# Reading mutations in a minibinder against a Treponema parvum repressor

The starting design is a helical minibinder of 71 residues that rests its first and third helices against a metal-sensing transcriptional repressor from Treponema parvum.

Target sequence: MNCCAEPQRTVIEASGKKKTVRSEKTKKLLVSRLNRIAGQISGISRMIEKDSYCVDILIQTSAVQSALKSFSHEIIDRHVRSCVAESVRSGDDSAVDELINTMYKFIK

Starting design: GPSAKQLLRVAARIIRKVAKYASPKTRKKLMKALRITKKLIKKTPEDEDELADLAYDIMVDAFDIVMNFNQ

This is the structural model for those sequences.
Amino acid sequence: MNCCAEPQRTVIEASGKKKTVRSEKTKKLLVSRLNRIAGQISGISRMIEKDSYCVDILIQTSAVQSALKSFSHEIIDRHVRSCVAESVRSGDDSAVDELINTMYKFIK
Amino acid sequence: GPSAKQLLRVAARIIRKVAKYASPKTRKKLMKALRITKKLIKKTPEDEDELADLAYDIMVDAFDIVMNFNQ
Repeated sequence: MNCCAEPQRTVIEASGKKKTVRSEKTKKLLVSRLNRIAGQISGISRMIEKDSYCVDILIQTSAVQSALKSFSHEIIDRHVRSCVAESVRSGDDSAVDELINTMYKFIK
Repeated sequence: GPSAKQLLRVAARIIRKVAKYASPKTRKKLMKALRITKKLIKKTPEDEDELADLAYDIMVDAFDIVMNFNQ
């Protein structure tokens, strides 16, 4: 069994706003990935300042896009696992139905 | 915990529901994923746990397809 994701849960604040509660380890992992991506973007800014060849800039831009896609994939993976686990535990499809409704927001 | 077969059934339900509203191009990718998922359901024993991560990966891939991450 290849289990790498830590448990997370969705909570609803008094305002009705949803939040995801994550362990400190998970927060540090996710923030570290974003800090690396921020450094890559700053690197592109410096390439512009130094008149770097446009193709070299595009290659770095593509790398940033891939890094953001990978980050989004990690966010999605953790959320899917949380929703399905909750639905199975409760015997109630509401968490999976909410996941489906979230996916509708992204359909073109 | 849920069996891999149970999780695959959840994956199939998610894909089927979101494909209804997808553009033709996105729906084609989702229907391919659904065919593969249905085949896996037939081949997977009820007490199988080894394929649980595959079922989750299918669900996440469906989400990625909807978000056009592979385009």

On binder helix 1, V10, I14, K17, V18 and Y21 follow the target's V96, I100, M103 and Y104. On binder helix 3, Y56, M59, V60, F63, V66 and M67 cover a mostly hydrophobic surface that includes the target's I76, V80, V84, L99, M103 and F106. Binder D53 forms a salt bridge with target R81, and binder D64 hydrogen-bonds to target H73.

Every structure and every effect on binding described here comes from computation, not experiment. Each design mutates the binder and is compared with the working design, the best one so far.

## 1. I14F

With I14F, predicted engagement with the target fades sharply. The original isoleucine on helix 1 sits against the target's V96, I100 and M103, whereas the variant cannot be placed with confidence. A rigid aromatic ring may be too bulky for this hydrophobic spot.

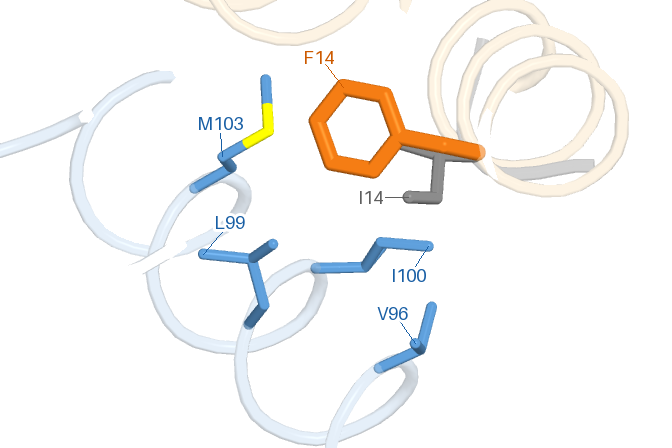
I14F is shown near target V96, I100 and M103, with the old side chain gray, the new one orange and target residues blue. The close-ups each come from a single predicted structure, whose polar contacts are dashed; a bond that most other predictions lack is treated as absent in the text.

## 2. R13Y

Versus the working design, R13Y is predicted to be a far weaker binder. The arginine on helix 1 only grazes the target's D93 and V96, and the tyrosine variant has no reliable pose. Such light contact hardly explains the loss, though positive charge may matter beside the target's aspartates.

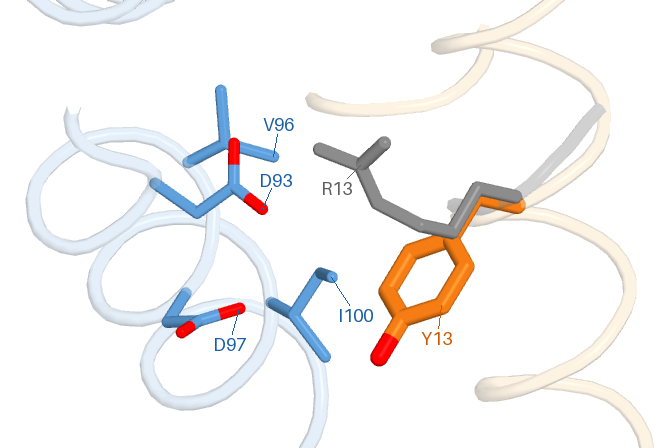
R13Y is shown near target D93, V96 and D97, with the variant laid onto the earlier design's pose.

## 3. Y21K

Y21K is expected to leave the binder better able to bind the target. Tyrosine and lysine both lean on target Y104 from helix 1, so the contacts do not explain the gain. Lysine may suit an interface edge, where its carbon chain can touch a ring while its charge stays in water. Y21K enters the working design.

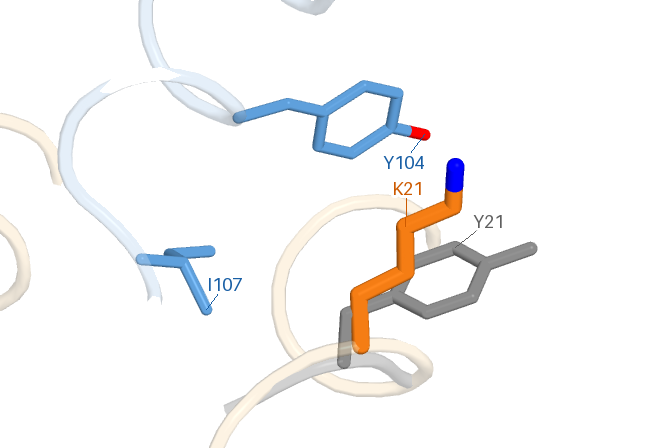
Y21K is shown with target Y104 and I107.

## 4. N70M

Checked in silico, N70M looks like a downgrade. The asparagine, in the binder's terminal loop, has no lasting target contact, and methionine merely brushes target K69. Meanwhile, binder F63 gains target V80 but loses F106. The methionine seems to find little to bury against, and the shifted packing may add a cost.

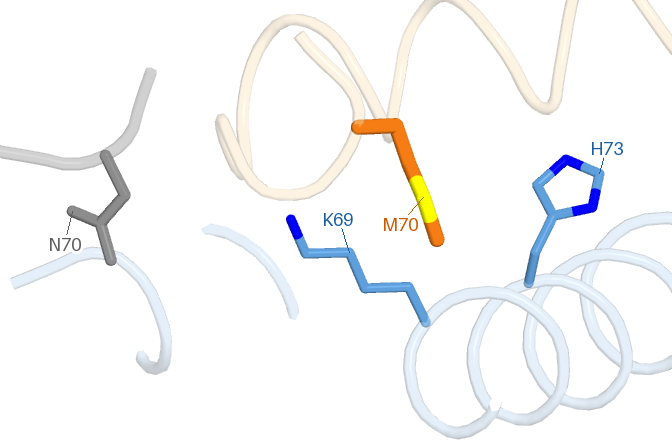
N70M is shown near target K69 and H73, with the old binder laid onto the new pose.

## 5. V10F

With V10F, modelled engagement likely remains steady. Valine on helix 1 touches target V96, and phenylalanine extends that reach to V84, S87 and V88. Binder F69 also picks up target K69, but the salt bridge from binder D53 to target R81 disappears. Gains and losses may cancel, and the working design keeps valine.

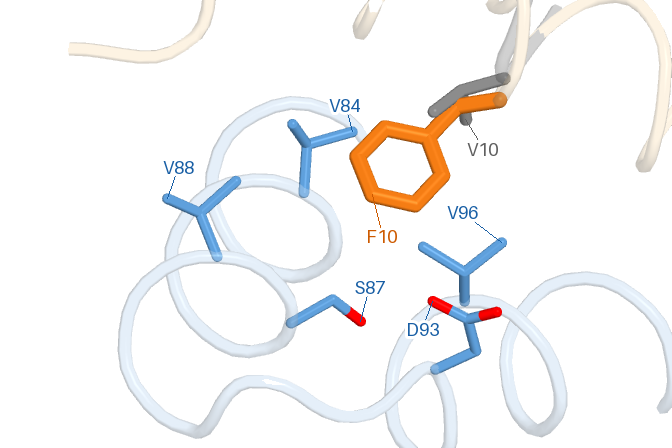
V10F is shown with target V84, S87, V88 and V96.

## 6. V18F/E48D/Y56I/F63L

Against the working design, V18F/E48D/Y56I/F63L is predicted to be much the weaker binder, and its placement is uncertain. Beforehand, binder V18 meets target M103 and I107, Y56 meets R81 and V84, and F63 lies among I76, L99, M103 and F106. Binder E48 makes no steady contact. Several packing side chains change shape together, so this design alone cannot assign blame.

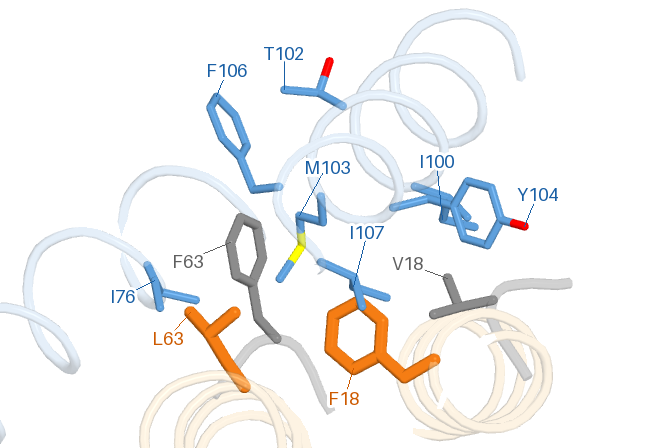
F63L and V18F are shown with target I76, M103, F106 and I107.

## 7. K17R

K17R is expected to leave the binder about as able to bind as before. Arginine keeps the lysine's contact between helix 1 and target I100, adding a salt bridge to D97 and a backbone hydrogen bond with Y104. Polar bonds like these compete with water, which may be why they bring no net benefit. Lysine stays.

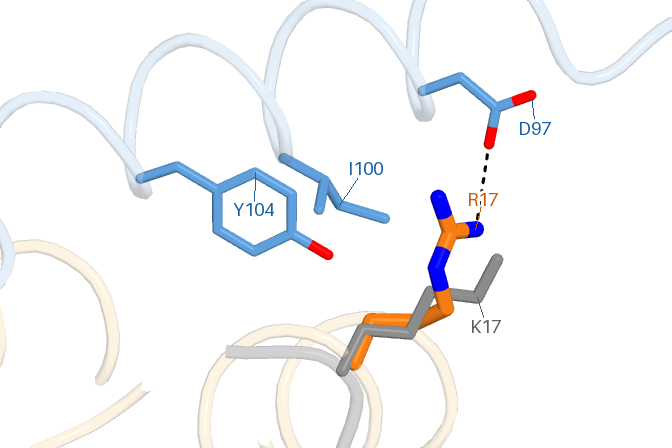
K17R is shown with target D97, I100 and Y104.

## 8. A22F/Y56M/M59V/A62W

In silico, A22F/Y56M/M59V/A62W looks like a severe downgrade, with no trustworthy pose. In the working design, binder A22 and A62 just reach target I107 and M103, respectively. Binder Y56 rests on target R81 and V84, and M59 on V80 and V84. Large rings replacing alanines could crowd the interface, and shortening the methionine could leave a gap, but these effects cannot be separated.

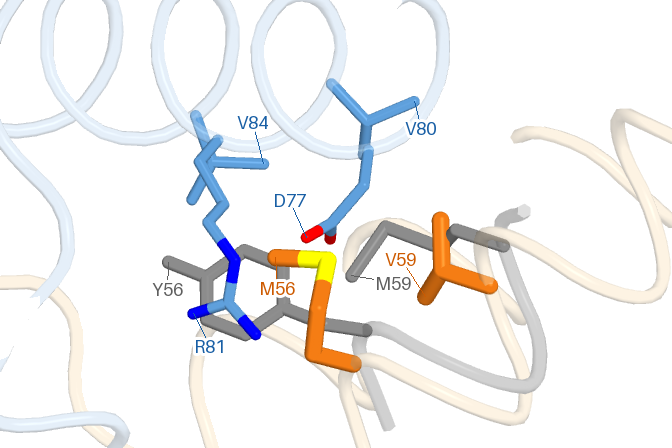
Y56M and M59V are shown with target V80, R81 and V84.

## 9. F63L

With F63L alone, predicted engagement falls steeply. The phenylalanine on helix 3 spans target I76, L99, M103 and F106, and the leucine variant finds no convincing position. Leucine is hydrophobic too, but probably too small to fill this space. This mutation could by itself account for the loss in design 6, though that does not clear the others.

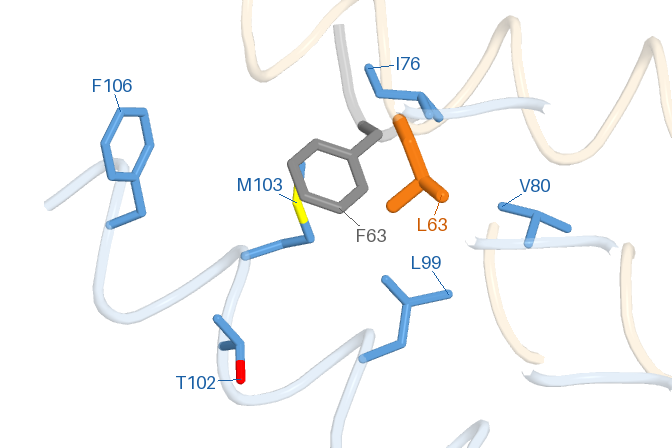
F63L is shown with target I76, L99, M103 and F106.

## 10. D53E

Versus the working design, D53E is predicted to be the stronger binder. Both acids form a salt bridge from helix 3 to target R81. Glutamate's extra methylene may let the charges meet more comfortably, and glutamate generally suits a helix better than aspartate. D53E is carried forward.

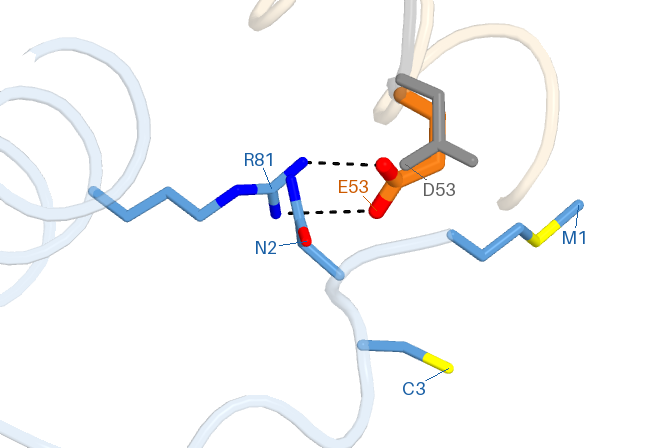
D53E is shown with target R81 and the nearby M1, N2 and C3.

## 11. D64M

D64M is expected to improve the binder's hold on the target. Aspartate on helix 3 touches and hydrogen-bonds to target H73. Methionine gives up that bond but lies against K69, H73 and I76, while binder V60 gains contact with target V80. A flexible nonpolar chain apparently serves this patch better than a short charged one. D64M joins the working design.

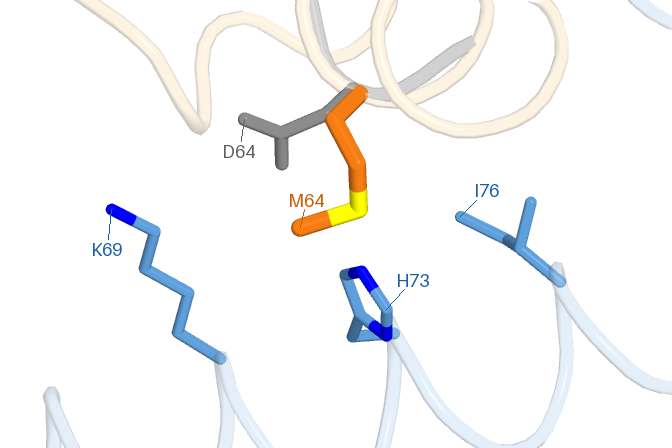
D64M is shown with target K69, H73 and I76.

## 12. V18S/E53M/V60Y/M64L

By computation, V18S/E53M/V60Y/M64L looks like a major downgrade, and no dependable pose emerges. Serine reduces the hydrophobic surface that binder V18 offers target M103 and I107, and methionine cannot keep the salt bridge to target R81. Tyrosine adds bulk where binder V60 meets target H73, I76, D77 and V80, and leucine reshapes the contact with target K69, H73 and I76. Any of these could contribute.

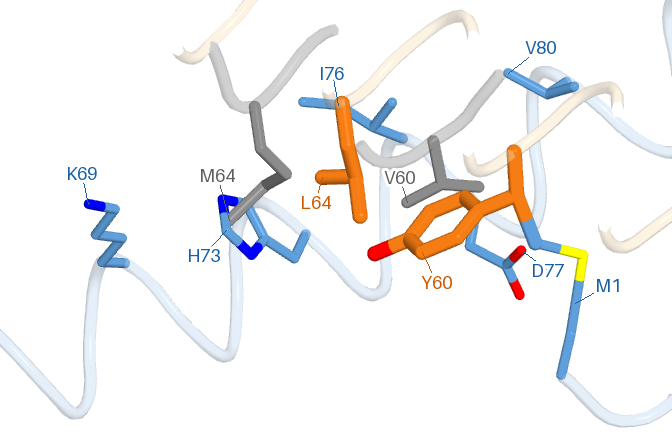
V60Y and M64L are shown with target K69, H73, I76, D77 and V80.

## 13. P2L/R13Q/V18Q/A62L

With P2L/R13Q/V18Q/A62L, predicted engagement drops drastically and the pose is in doubt. In the working design, binder P2 touches target V88, and A62 skims M103. Binder R13 now lies against target D93 and forms a salt bridge with D97, which neutral glutamine cannot do. The other glutamine puts a polar group where binder V18 meets target M103 and I107. Both are plausible costs, but neither is isolated.

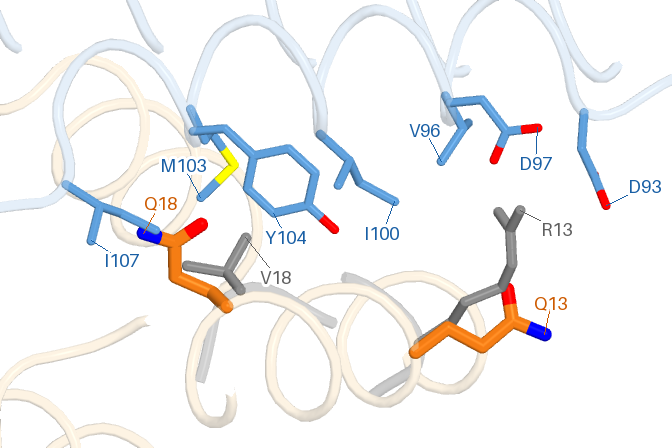
V18Q and R13Q are shown near target D93, D97, M103 and I107, with the variant laid onto the earlier design's pose.

## 14. P45V/Y56L/F69L/N70D

Compared with the working design, P45V/Y56L/F69L/N70D is predicted to bind more strongly. Binder loop position 45 stays clear of the target, and L56 keeps the tyrosine's contacts with target R81 and V84. In the terminal loop, L69 only brushes target K69 and S72, where phenylalanine packed, and D70 drops a hydrogen bond that asparagine had by now formed with target K69.

Elsewhere, binder M67 gains target I76, and Q71 makes a backbone hydrogen bond with target K69. Binder V60 loses target I76, M64 loses target K69, and D57 comes near the like-charged target D77. These mixed shifts do not clearly explain the gain, and no single mutation earns the credit. All four are kept.

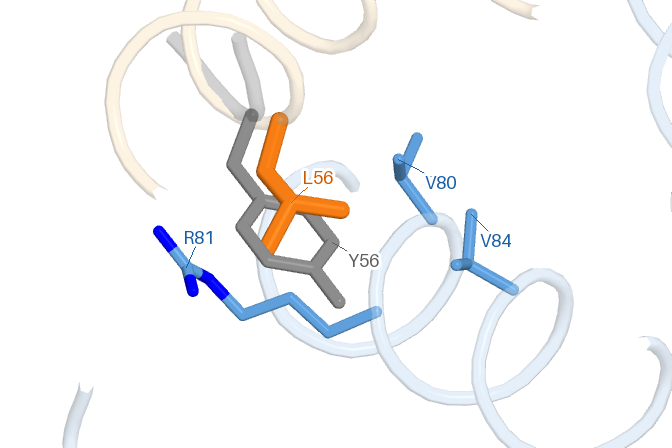
Y56L is shown with target V80, R81 and V84.

## 15. V18L

V18L is expected to leave the binder less able to bind the target. Both residues reach from helix 1 to target M103, Y104 and I107, but with leucine, binder V66 loses its contact with target M103. The longer side chain may disturb the packing of helix 3 nearby, so valine stays.

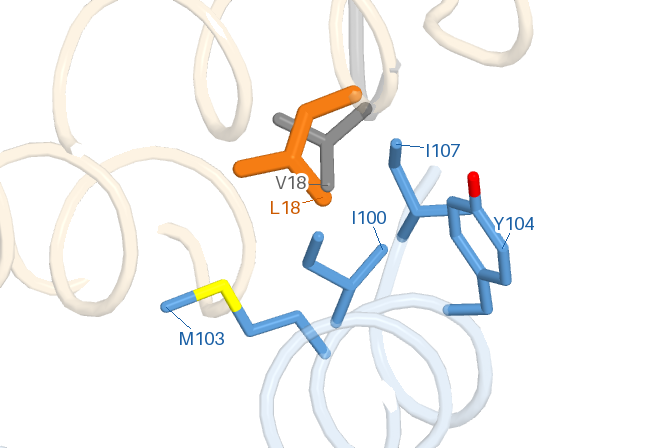
V18L is shown with target M103, Y104 and I107.

## 16. F63Y

Checked in silico, F63Y looks like a wash. Tyrosine preserves the ring's contacts with target I76, L99, M103 and F106, and hydrogen-bonds to T102, which phenylalanine simply touches. The new bond may only repay the cost of taking a hydroxyl out of water. Phenylalanine is retained.

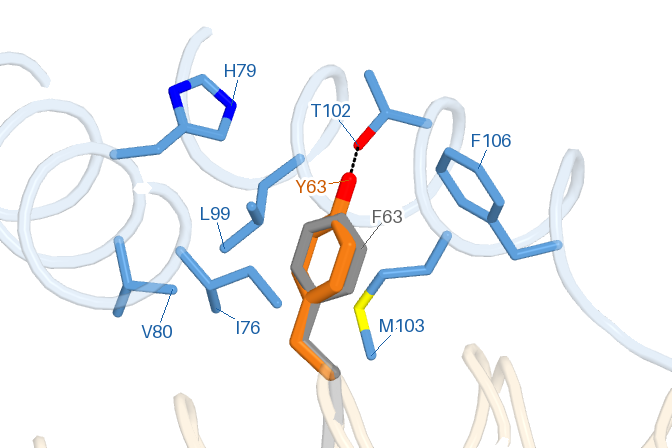
F63Y is shown with target I76, L99, T102, M103 and F106.

## 17. K17S

With K17S, predicted engagement holds roughly level. Serine still touches target I100, as lysine does. Since arginine is also neutral in effect here, neither length nor positive charge seems important at this position. The working design is unchanged.

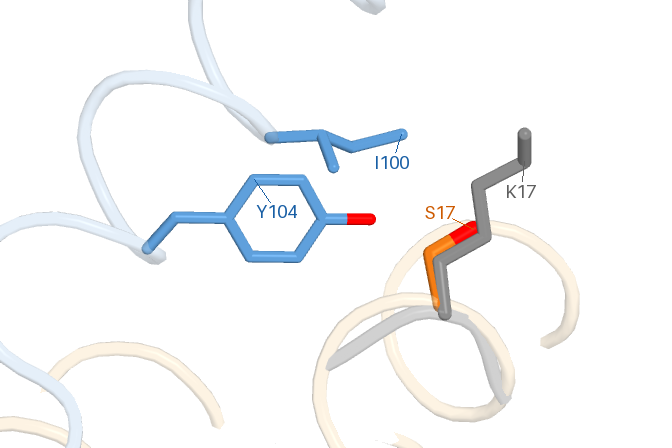
K17S is shown with target I100 and Y104.

## 18. F63L

Versus the current working design, F63L is predicted to be a far weaker binder. This time the variant can be placed: leucine keeps target I76 and M103 but loses L99, T102 and F106. Together with the tolerated tyrosine, this suggests that the site needs the breadth of an aromatic ring.

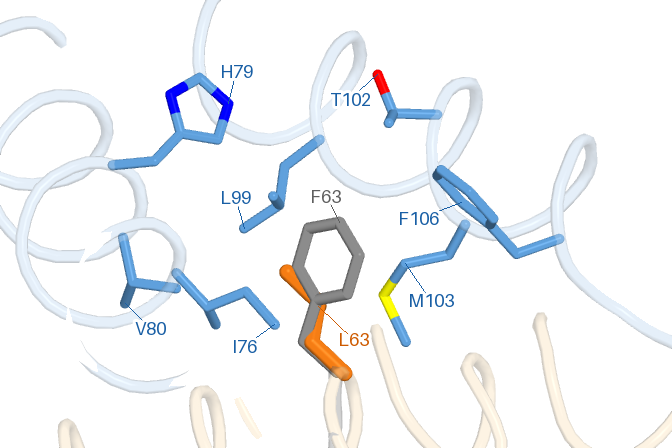
F63L is shown with target I76, L99, T102, M103 and F106.

## The resulting design and what the target wants

The best overall is design 14, which carries Y21K/P45V/D53E/Y56L/D64M/F69L/N70D. It is predicted to bind far better than the starting design, and its interface is modelled with confidence.

Final design: GPSAKQLLRVAARIIRKVAKKASPKTRKKLMKALRITKKLIKKTVEDEDELAELALDIMVDAFMIVMNLDQ

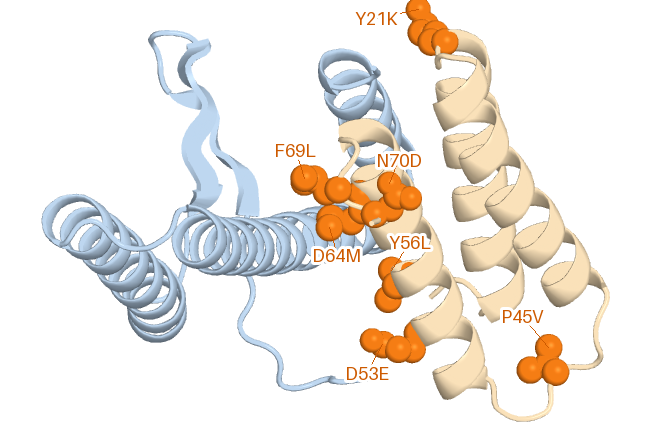
The whole final complex is shown with the target pale blue, the binder pale orange and the side chains that differ from the start as orange spheres.

The predictions favor a closely fitted hydrophobic center. Binder position 63 wants an aromatic ring, phenylalanine or tyrosine, against target I76, L99, T102, M103 and F106. Binder I14 and V18 suit the surface around target M103 at their present size. Binder L56, M59, V60, V66 and M67 complete the nonpolar face, though none is tested alone.

Around that center, the predictions favor methionine at binder position 64 against target H73 and I76, glutamate at 53 opposite target R81, lysine at 21 beside target Y104, and arginine over tyrosine at 13 near target D93 and D97. Binder positions 10 and 17 tolerate the alternatives tried.

The changes they disfavor are shrinking the ring at binder position 63, enlarging 14 or 18, and putting methionine at 70. They also caution against trusting added contacts, since extra packing at binder position 10 and extra polar bonds at 17 and 63 bring no predicted gain.